Tuning an antibody Fv against a DUF3253 protein

The target, a DUF3253 domain-containing protein from Rhodospirillum rubrum: MPRPLPEARLVRETILDLCRAKGGGKTLCPTDIAKALVREGEDWHPYLAPVRREAFALAKAGEIGVFRKGKPIDPGAAHGVIRLGLPVAAPAEAAEGGEAP

The starting Fv, heavy and light: VH: QVQLQQSGPELVKPGASVKISCKASGYDITESWMNWVKQRPGQGLEWIGRISLHLDVINYSEKFKGKATLTADKSSSTAYMHLSSLTSVDSAVYFCARDGPFGSPSSAMRYWGQGTSVTVSS VL: DILLTQSPAILSVSPGERVSLSCRASQSVNSYIHWYQQRTNGSPRPLIKYTSELVSGIPSRFSGSGSGTDFTLNINSVESEDIADYFCQQLSSVPNTFGAGTKLELK

Computed backbone of the complex, before any changes:
Amino acid sequence: MPRPLPEARLVRETILDLCRAKGGGKTLCPTDIAKALVREGEDWHPYLAPVRREAFALAKAGEIGVFRKGKPIDPGAAHGVIRLGLPVAAPAEAAEGGEAP
Amino acid sequence: QVQLQQSGPELVKPGASVKISCKASGYDITESWMNWVKQRPGQGLEWIGRISLHLDVINYSEKFKGKATLTADKSSSTAYMHLSSLTSVDSAVYFCARDGPFGSPSSAMRYWGQGTSVTVSS
Amino acid sequence: DILLTQSPAILSVSPGERVSLSCRASQSVNSYIHWYQQRTNGSPRPLIKYTSELVSGIPSRFSGSGSGTDFTLNINSVESEDIADYFCQQLSSVPNTFGAGTKLELK
């Protein structure tokens, strides 16, 4: 009998745990989350859809950021290859102060 | 067959340091978290921290920050825990334990080392 | 930190009895409770993961149940080899705390 996919809460907690473990200014891919959710001997590919769904929910809630090529993107319109991390990596003074010329 | 073999017992004086090793066999040490757990005689288990070489991450319980330092070496398949400035409260058995792939919260710590006894006495 | 309170601290039983060991969390841990057995001078081993999933190789007399903050490990018919300490662990948040344990002993 096939094993049910993990509860949404477990997926969200795993995303948050790994993003926090990685730290500010760093990102990880949805594949890393999916691999962390599988049990011994399982294929991680079916976990990608739940991971993406819960990552977007967290990002809409402001709890994580979604990134493409190192830059934050709007989670509501995200397609294709993305990375996940803590929201708004730059401190306000670092992000605002440097680039007004 | 996954196995975790820890270094032998340590008897040390207060103020000393020890480095406990945990050699992994039967899997690629970079494919999972290695956890460290403390058990004092007649007491429960305390989670110290975990290390992932794949994610380049180390997490510590707040209680053990400054006391424990976790490292690992892929080429020797060995994880290490360094304990500094030992006092009598550090006398305990220390275990390494592997949880599932990439340290999933859903994985129980399935594989445990045999434990390393550290005794701090004057 | 999430506090896990295990009760009773010591449980004395006869072979063949059904026993239930309690683990209560100070806040919700979802289904993220694992149970471990530790025999004298042994390393812990997992029995139940994820509240109710029996670990491969563990006898079917062991089962787990619960949700949120209240969790139970059951042994349907205790055998002499089941004499050990039993610990619950939460993995909902770091630090991944353990309960203080329940010692199971024979009368």

The site is largely helical. The heavy chain covers target T14, D17, L18, A21, K22, D32, K35 and A36, both chains touch target L10, and the light chain reaches target R9 and the loop residue R39. Numbering is sequential along each chain. Every structure and outcome here is a model's prediction, with nothing measured in a lab. Each variant is built on, and compared with, the best design so far, the incumbent.

1. What does heavy V57I/N59H/S106Y do? V57 rests on target A21 and K22, N59 grazes A21, and S106 touches L10. Result: the variant outperforms the start in silico and becomes the incumbent. The pose shifts: I57 adds target L18, H59 hydrogen-bonds to D17, and Y106 adds A36 and a hydrogen bond to T14. Light K49 also pairs with target E40. Larger side chains probably fill spare room, though none can be credited individually.

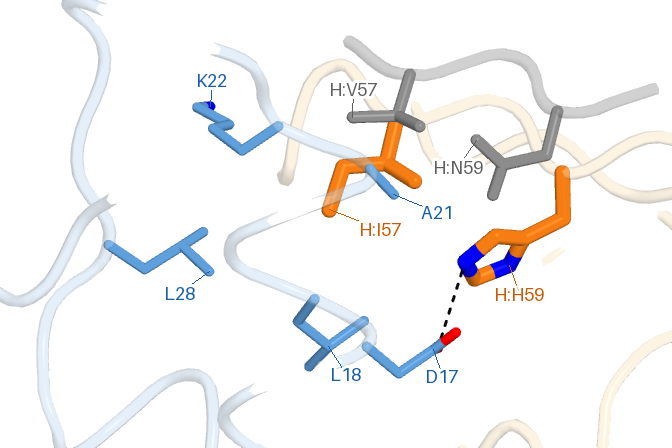
Heavy V57I/N59H by target D17, L18, A21 and K22, with old side chains gray, new ones orange and target residues blue. In every panel, a dashed line is a polar contact in that particular model; the discussion ignores those that don't recur across predictions.

2. How does light Y50D fare, putting an acid where a ring lies against target R39? Result: computed binding goes down. D50 forms salt bridges with target R3 and R39, while light E53 switches from R39 to R3. The new charge pairs apparently cannot make up for the ring's broad surface.

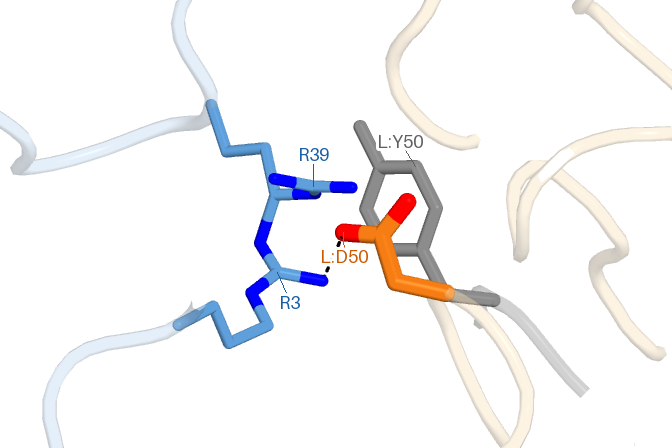
Light Y50D with target R3 and R39.

3. What about heavy L55F/Y106V with light Y32S? L55 contacts target K22 and D32, Y106 meets L10, T14 and A36, and Y32 leans on L10. Result: the modelled interface deteriorates. In a shifted pose, F55 adds target A36, V106 moves to P6 and R39, and S32 hardly reaches L10. Losing both tyrosines' hold on L10 is a plausible cause.

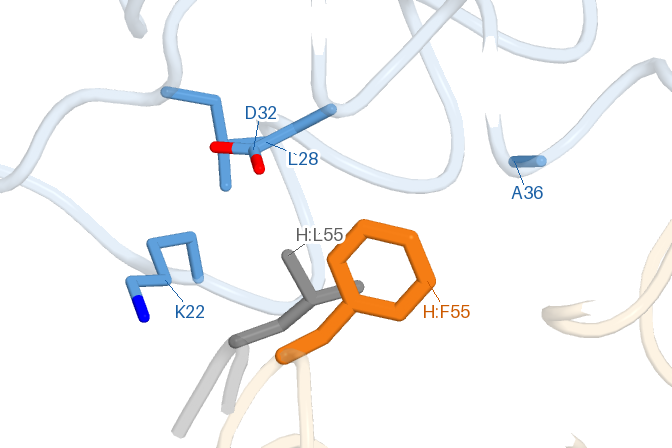
Heavy L55F with target K22, L28, D32 and A36.

4. What happens with heavy I57V/Y106G and light P95T? I57 sits against target L18, A21 and K22, Y106 against L10, T14 and A36, and P95 has no consistent partner. Result: the predicted effect is strongly negative. The model cannot place the antibody reliably. Stripping side-chain surface at two contact points may be responsible, as may losing a proline that shapes its loop.

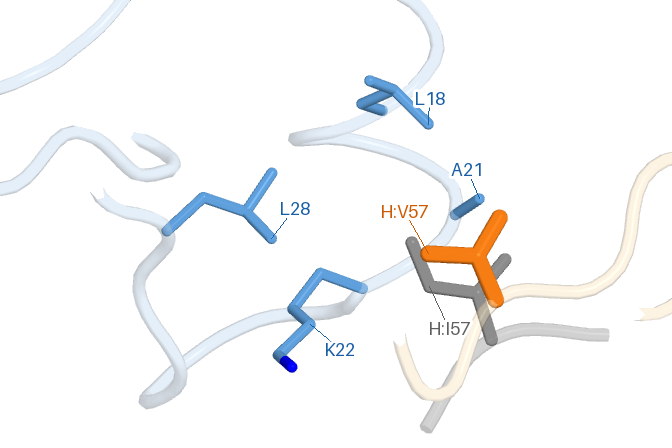
Heavy I57V with target L18, A21, K22 and L28.

5. What comes of light S92R, at a serine with no regular target contact? Result: this variant is more likely to bind, by the model, and is kept. R92 lies along target L10 and forms a salt bridge with E13. Its long stem and charged tip seem to gain more than the nearby positive charge of target R9 costs.

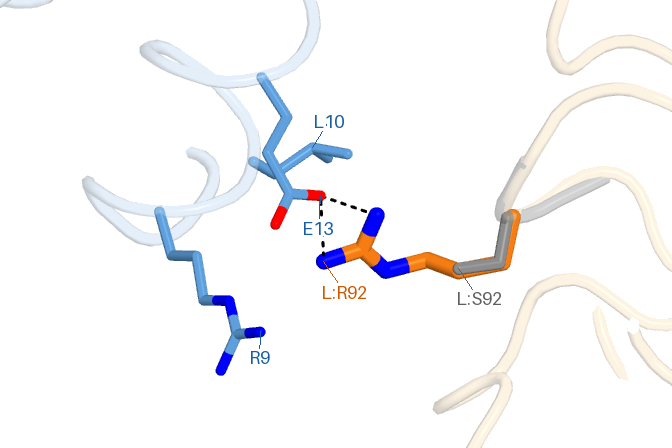
Light S92R with target R9, L10 and E13.

6. How does heavy I57L/S104G with light Y50G compare? I57 covers target L18, A21 and K22, S104 touches A36 and hydrogen-bonds to its backbone, and Y50 lies against R39. Result: it underperforms badly in silico. No dependable pose emerges. Two glycines remove side chains and may loosen their loops, while the leucine's share cannot be separated.

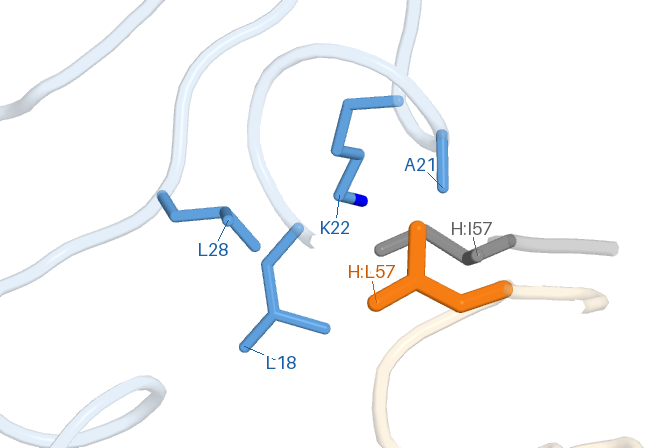
Heavy I57L with target L18, A21, K22 and L28.

7. What does light S31D change, given that the serine hydrogen-bonds to target R39? Result: the modelled interface improves, making this the incumbent. D31 forms a salt bridge with R39, and light Y32 now rests on that arginine too. The charge pair seems to outweigh several losses, including light E53's bridge to R39 and heavy H54's hydrogen bond to target D32.

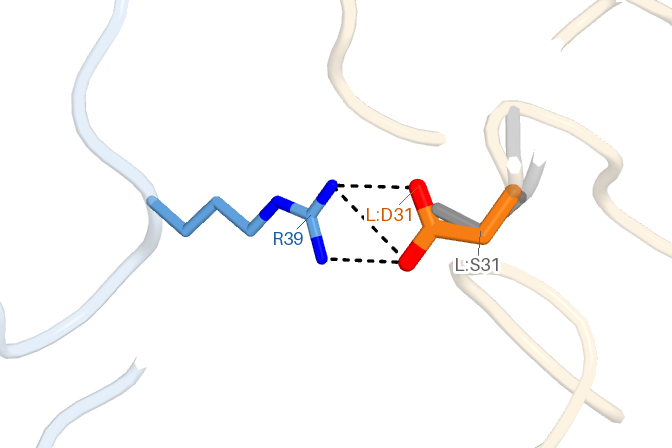
Light S31D with target R39.

8. Where does heavy Y106N with light N30G/Y50L lead? Y106 contacts target L10 and T14, N30 hydrogen-bonds to E7, and Y50 meets R39. Result: computed binding falls steeply. N106 only brushes target V38 and R39, G30 has no lasting contact, and L50 touches R3 and R39. Losing two rings and a hydrogen bond together probably explains the drop.

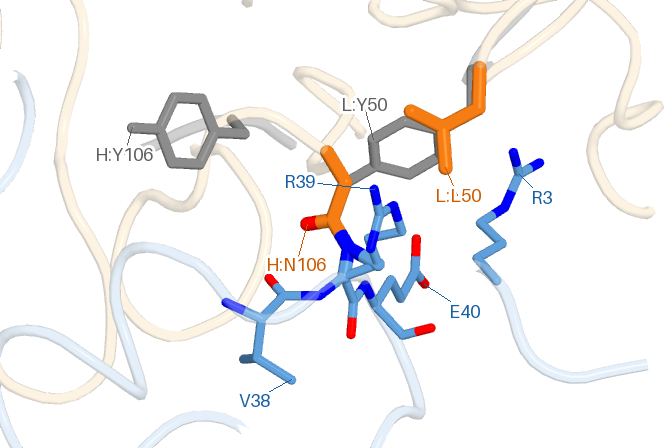
Heavy Y106N and light Y50L near target R3, V38, R39 and E40, with the old binder laid onto the new pose.

9. What follows from heavy Y106E with light D31N/R92S? Y106 engages target L10 and T14, D31 pairs with R39, and R92 touches L10 and pairs with E13. Result: by the model, binding is much less likely. The pose becomes uncertain, plausibly because two salt-bridging charges vanish while an acid replaces a ring beside a nonpolar patch.

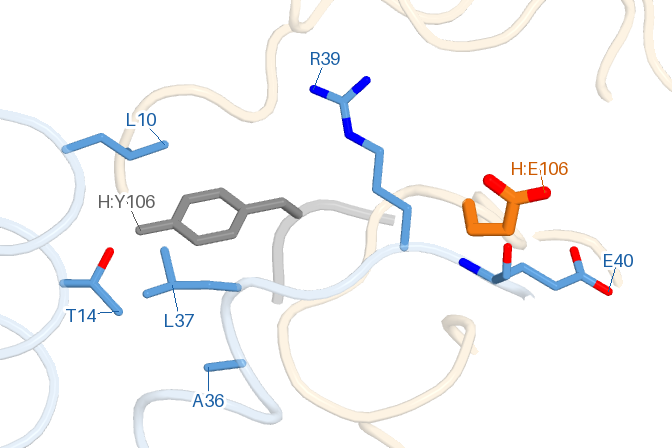
Heavy Y106E near target L10, T14, A36 and L37, with the variant laid onto the earlier design's pose.

10. Does heavy P105I matter, where the proline rests on target A36? Result: computed binding is essentially unchanged, and the incumbent stays. I105 keeps that contact and adds a backbone-to-backbone hydrogen bond with A36, something proline cannot donate. Heavy Y106 also reaches target L37. These additions bring no clear benefit.

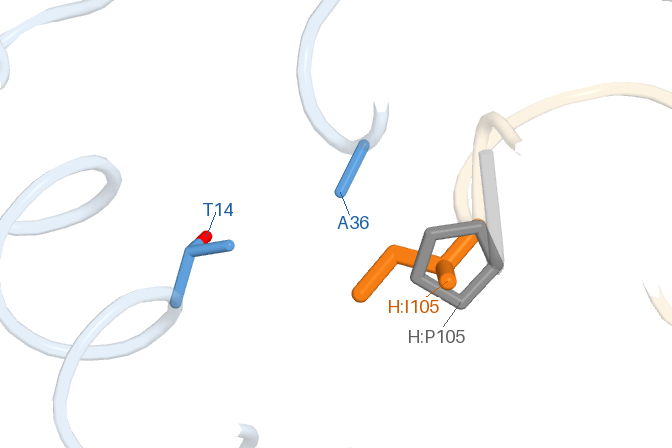
Heavy P105I with target T14 and A36.

11. And heavy H54L/P105I with light V94L? H54 skims target D32, P105 sits on A36, and V94 has no stable partner. Result: the predicted effect is positive, and all three replacements carry forward. L54 makes no persistent contact, I105 again bonds to the A36 backbone, and L94 reaches target D17, where heavy H59 gains packing and a backbone hydrogen bond. Since P105I alone was neutral, the closer fit around D17 is a reasonable but unproven explanation.

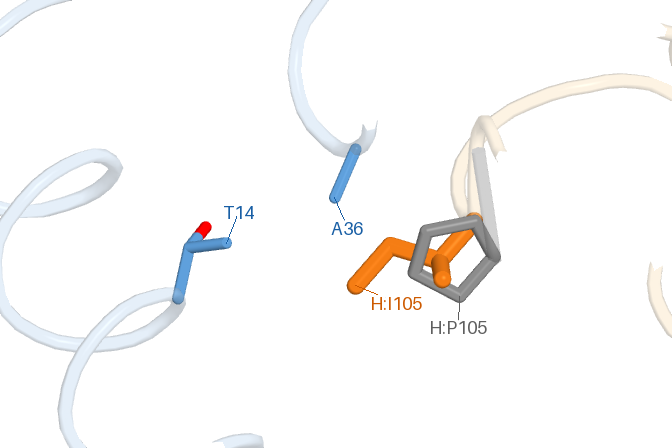
Heavy P105I with target T14 and A36.

12. What is the effect of light Y32D/K49P/R92N? Y32 touches target L10 and R39, K49 pairs with E40, and R92 meets L10 and E13. Result: the modelled interface deteriorates sharply. The model settles on no trustworthy arrangement. Two salt-bridging residues and a ring are gone, and proline may also distort the framework, so the cause is unresolved.

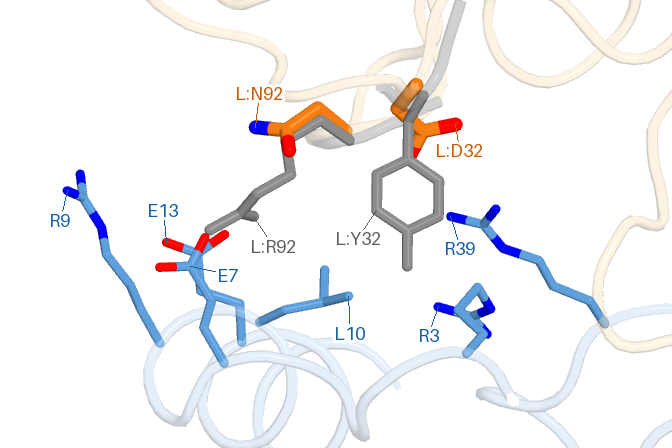
Light Y32D/R92N near target R9, L10, E13 and R39, with the variant laid onto the earlier design's pose.

13. How does light D31E behave, lengthening the acid paired with target R39? Result: it ties with the incumbent in silico and is not adopted. E31 keeps the salt bridge, and light E53 regains its own to R39 as light Y32 loses touch with it. Charge appears to count for more than length here.

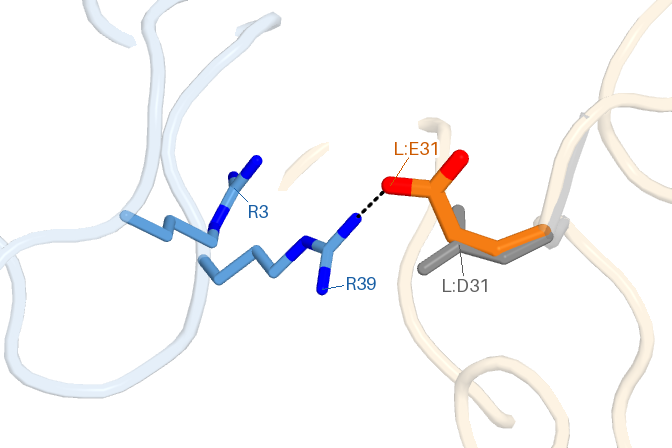
Light D31E with target R3 and R39.

14. What does heavy D56Q with light Y50L/L94M bring? D56 lightly touches target K22 and K26, Y50 lies on R39, and L94 on D17. Result: the variant underperforms in silico. Q56 still grazes K22, M94 stays on D17, and L50 contacts R3 and R39. Despite new contacts elsewhere, light D31 loses its bridge to R39 and heavy H59 leaves D17, which may account for the decline.

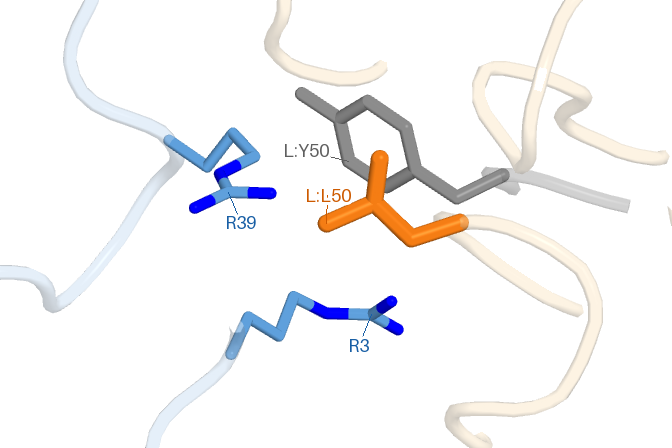
Light Y50L with target R3 and R39.

15. What about heavy G103R, at a glycine just within reach of target K35 and A36? Result: the predicted effect is neutral, so it is left out. R103 lies against K35, and heavy F102 picks up target E40. Repulsion between the two positive charges may cancel the extra packing.

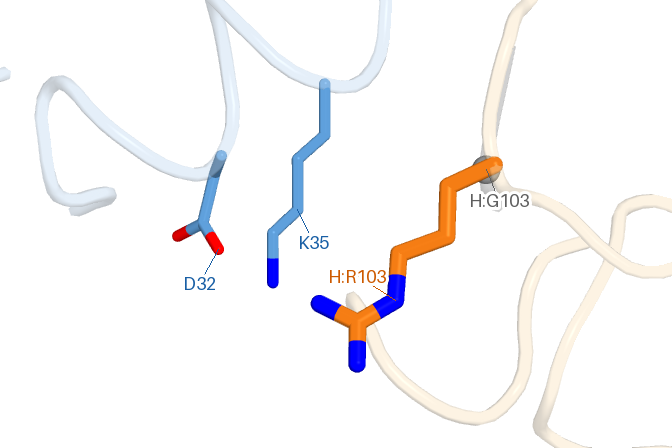
Heavy G103R with target D32 and K35.

16. What happens when light Y50V puts a small branched side chain in place of the ring on target R39? Result: computed binding goes down a long way. V50 touches target R3 and R39, and the heavy chain gains contacts at V38 and E40, but heavy H59 loses D17. That distant change suggests the tyrosine helps seat the whole Fv.

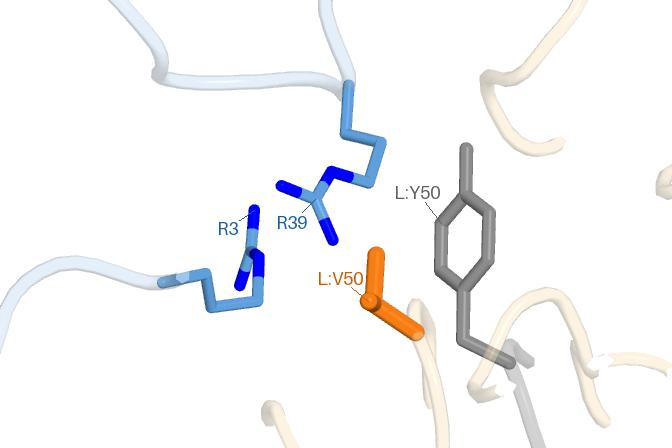
Light Y50V with target R3 and R39.

17. How does light Y32L do, replacing the ring that touches target L10 and R39? Result: the model finds it about as likely to bind, and the incumbent remains. L32 keeps L10 and gives up R39, suggesting that nonpolar cover for L10 is this position's main job.

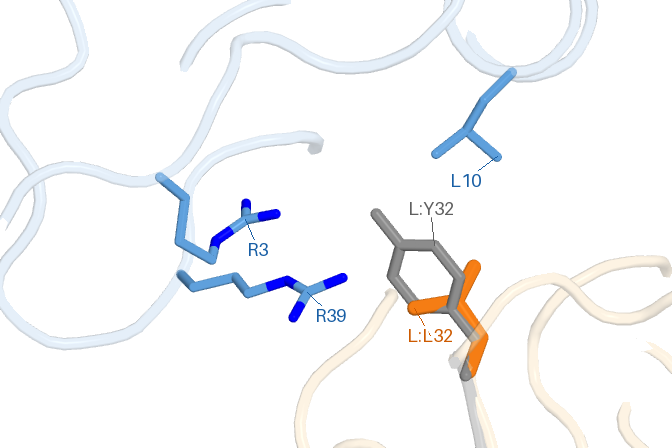
Light Y32L with target R3, L10 and R39.

The best design overall is variant 11, carrying heavy H54L/V57I/N59H/P105I/S106Y and light S31D/S92R/V94L. It far outperforms the start in silico, with a confidently modelled interface.

Its sequence: VH: QVQLQQSGPELVKPGASVKISCKASGYDITESWMNWVKQRPGQGLEWIGRISLLLDIIHYSEKFKGKATLTADKSSSTAYMHLSSLTSVDSAVYFCARDGPFGSIYSAMRYWGQGTSVTVSS VL: DILLTQSPAILSVSPGERVSLSCRASQSVNDYIHWYQQRTNGSPRPLIKYTSELVSGIPSRFSGSGSGTDFTLNINSVESEDIADYFCQQLRSLPNTFGAGTKLELK

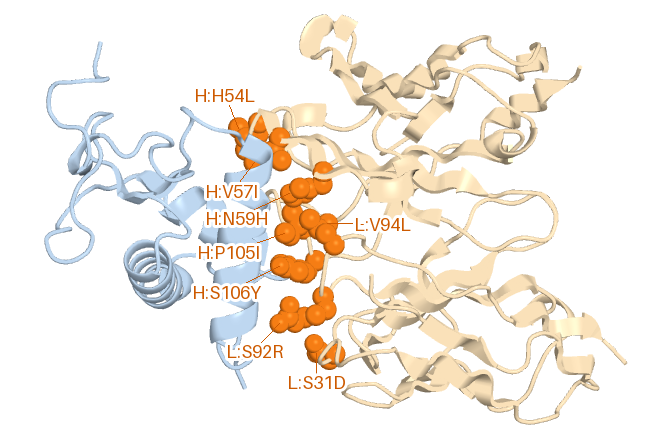
The final complex, target pale blue and binder pale orange, with side chains changed from the start as orange spheres.

So what does this target want? At target R39, the predictions favor a tyrosine at light 50 and an acid of either length at light 31. Around target L10, they favor arginine at light 92, which also pairs with E13, and tyrosine or leucine at light 32. Heavy Y106 joins them, hydrogen-bonding to target T14. Every variant lacking it after its arrival fared worse, though always with other replacements.

Support for the remaining contacts is less direct. Nonpolar heavy W33 and I57 cover target L18, with I57 extending over A21, K22 and L28, and heavy L55 meets K22 and D32. Heavy H59 and light L94 close around target D17, heavy S104 and I105 bond to the backbone of V38 and A36, and light K49 pairs with E40.

The predictions argue against swapping light Y50 for a smaller side chain, even an acidic one, and against removing several rings or salt bridges at once. Extra contacts alone are no guide: arginine beside target K35 brings no computed gain, and new contacts with target R3 never rescue a replacement at light 50.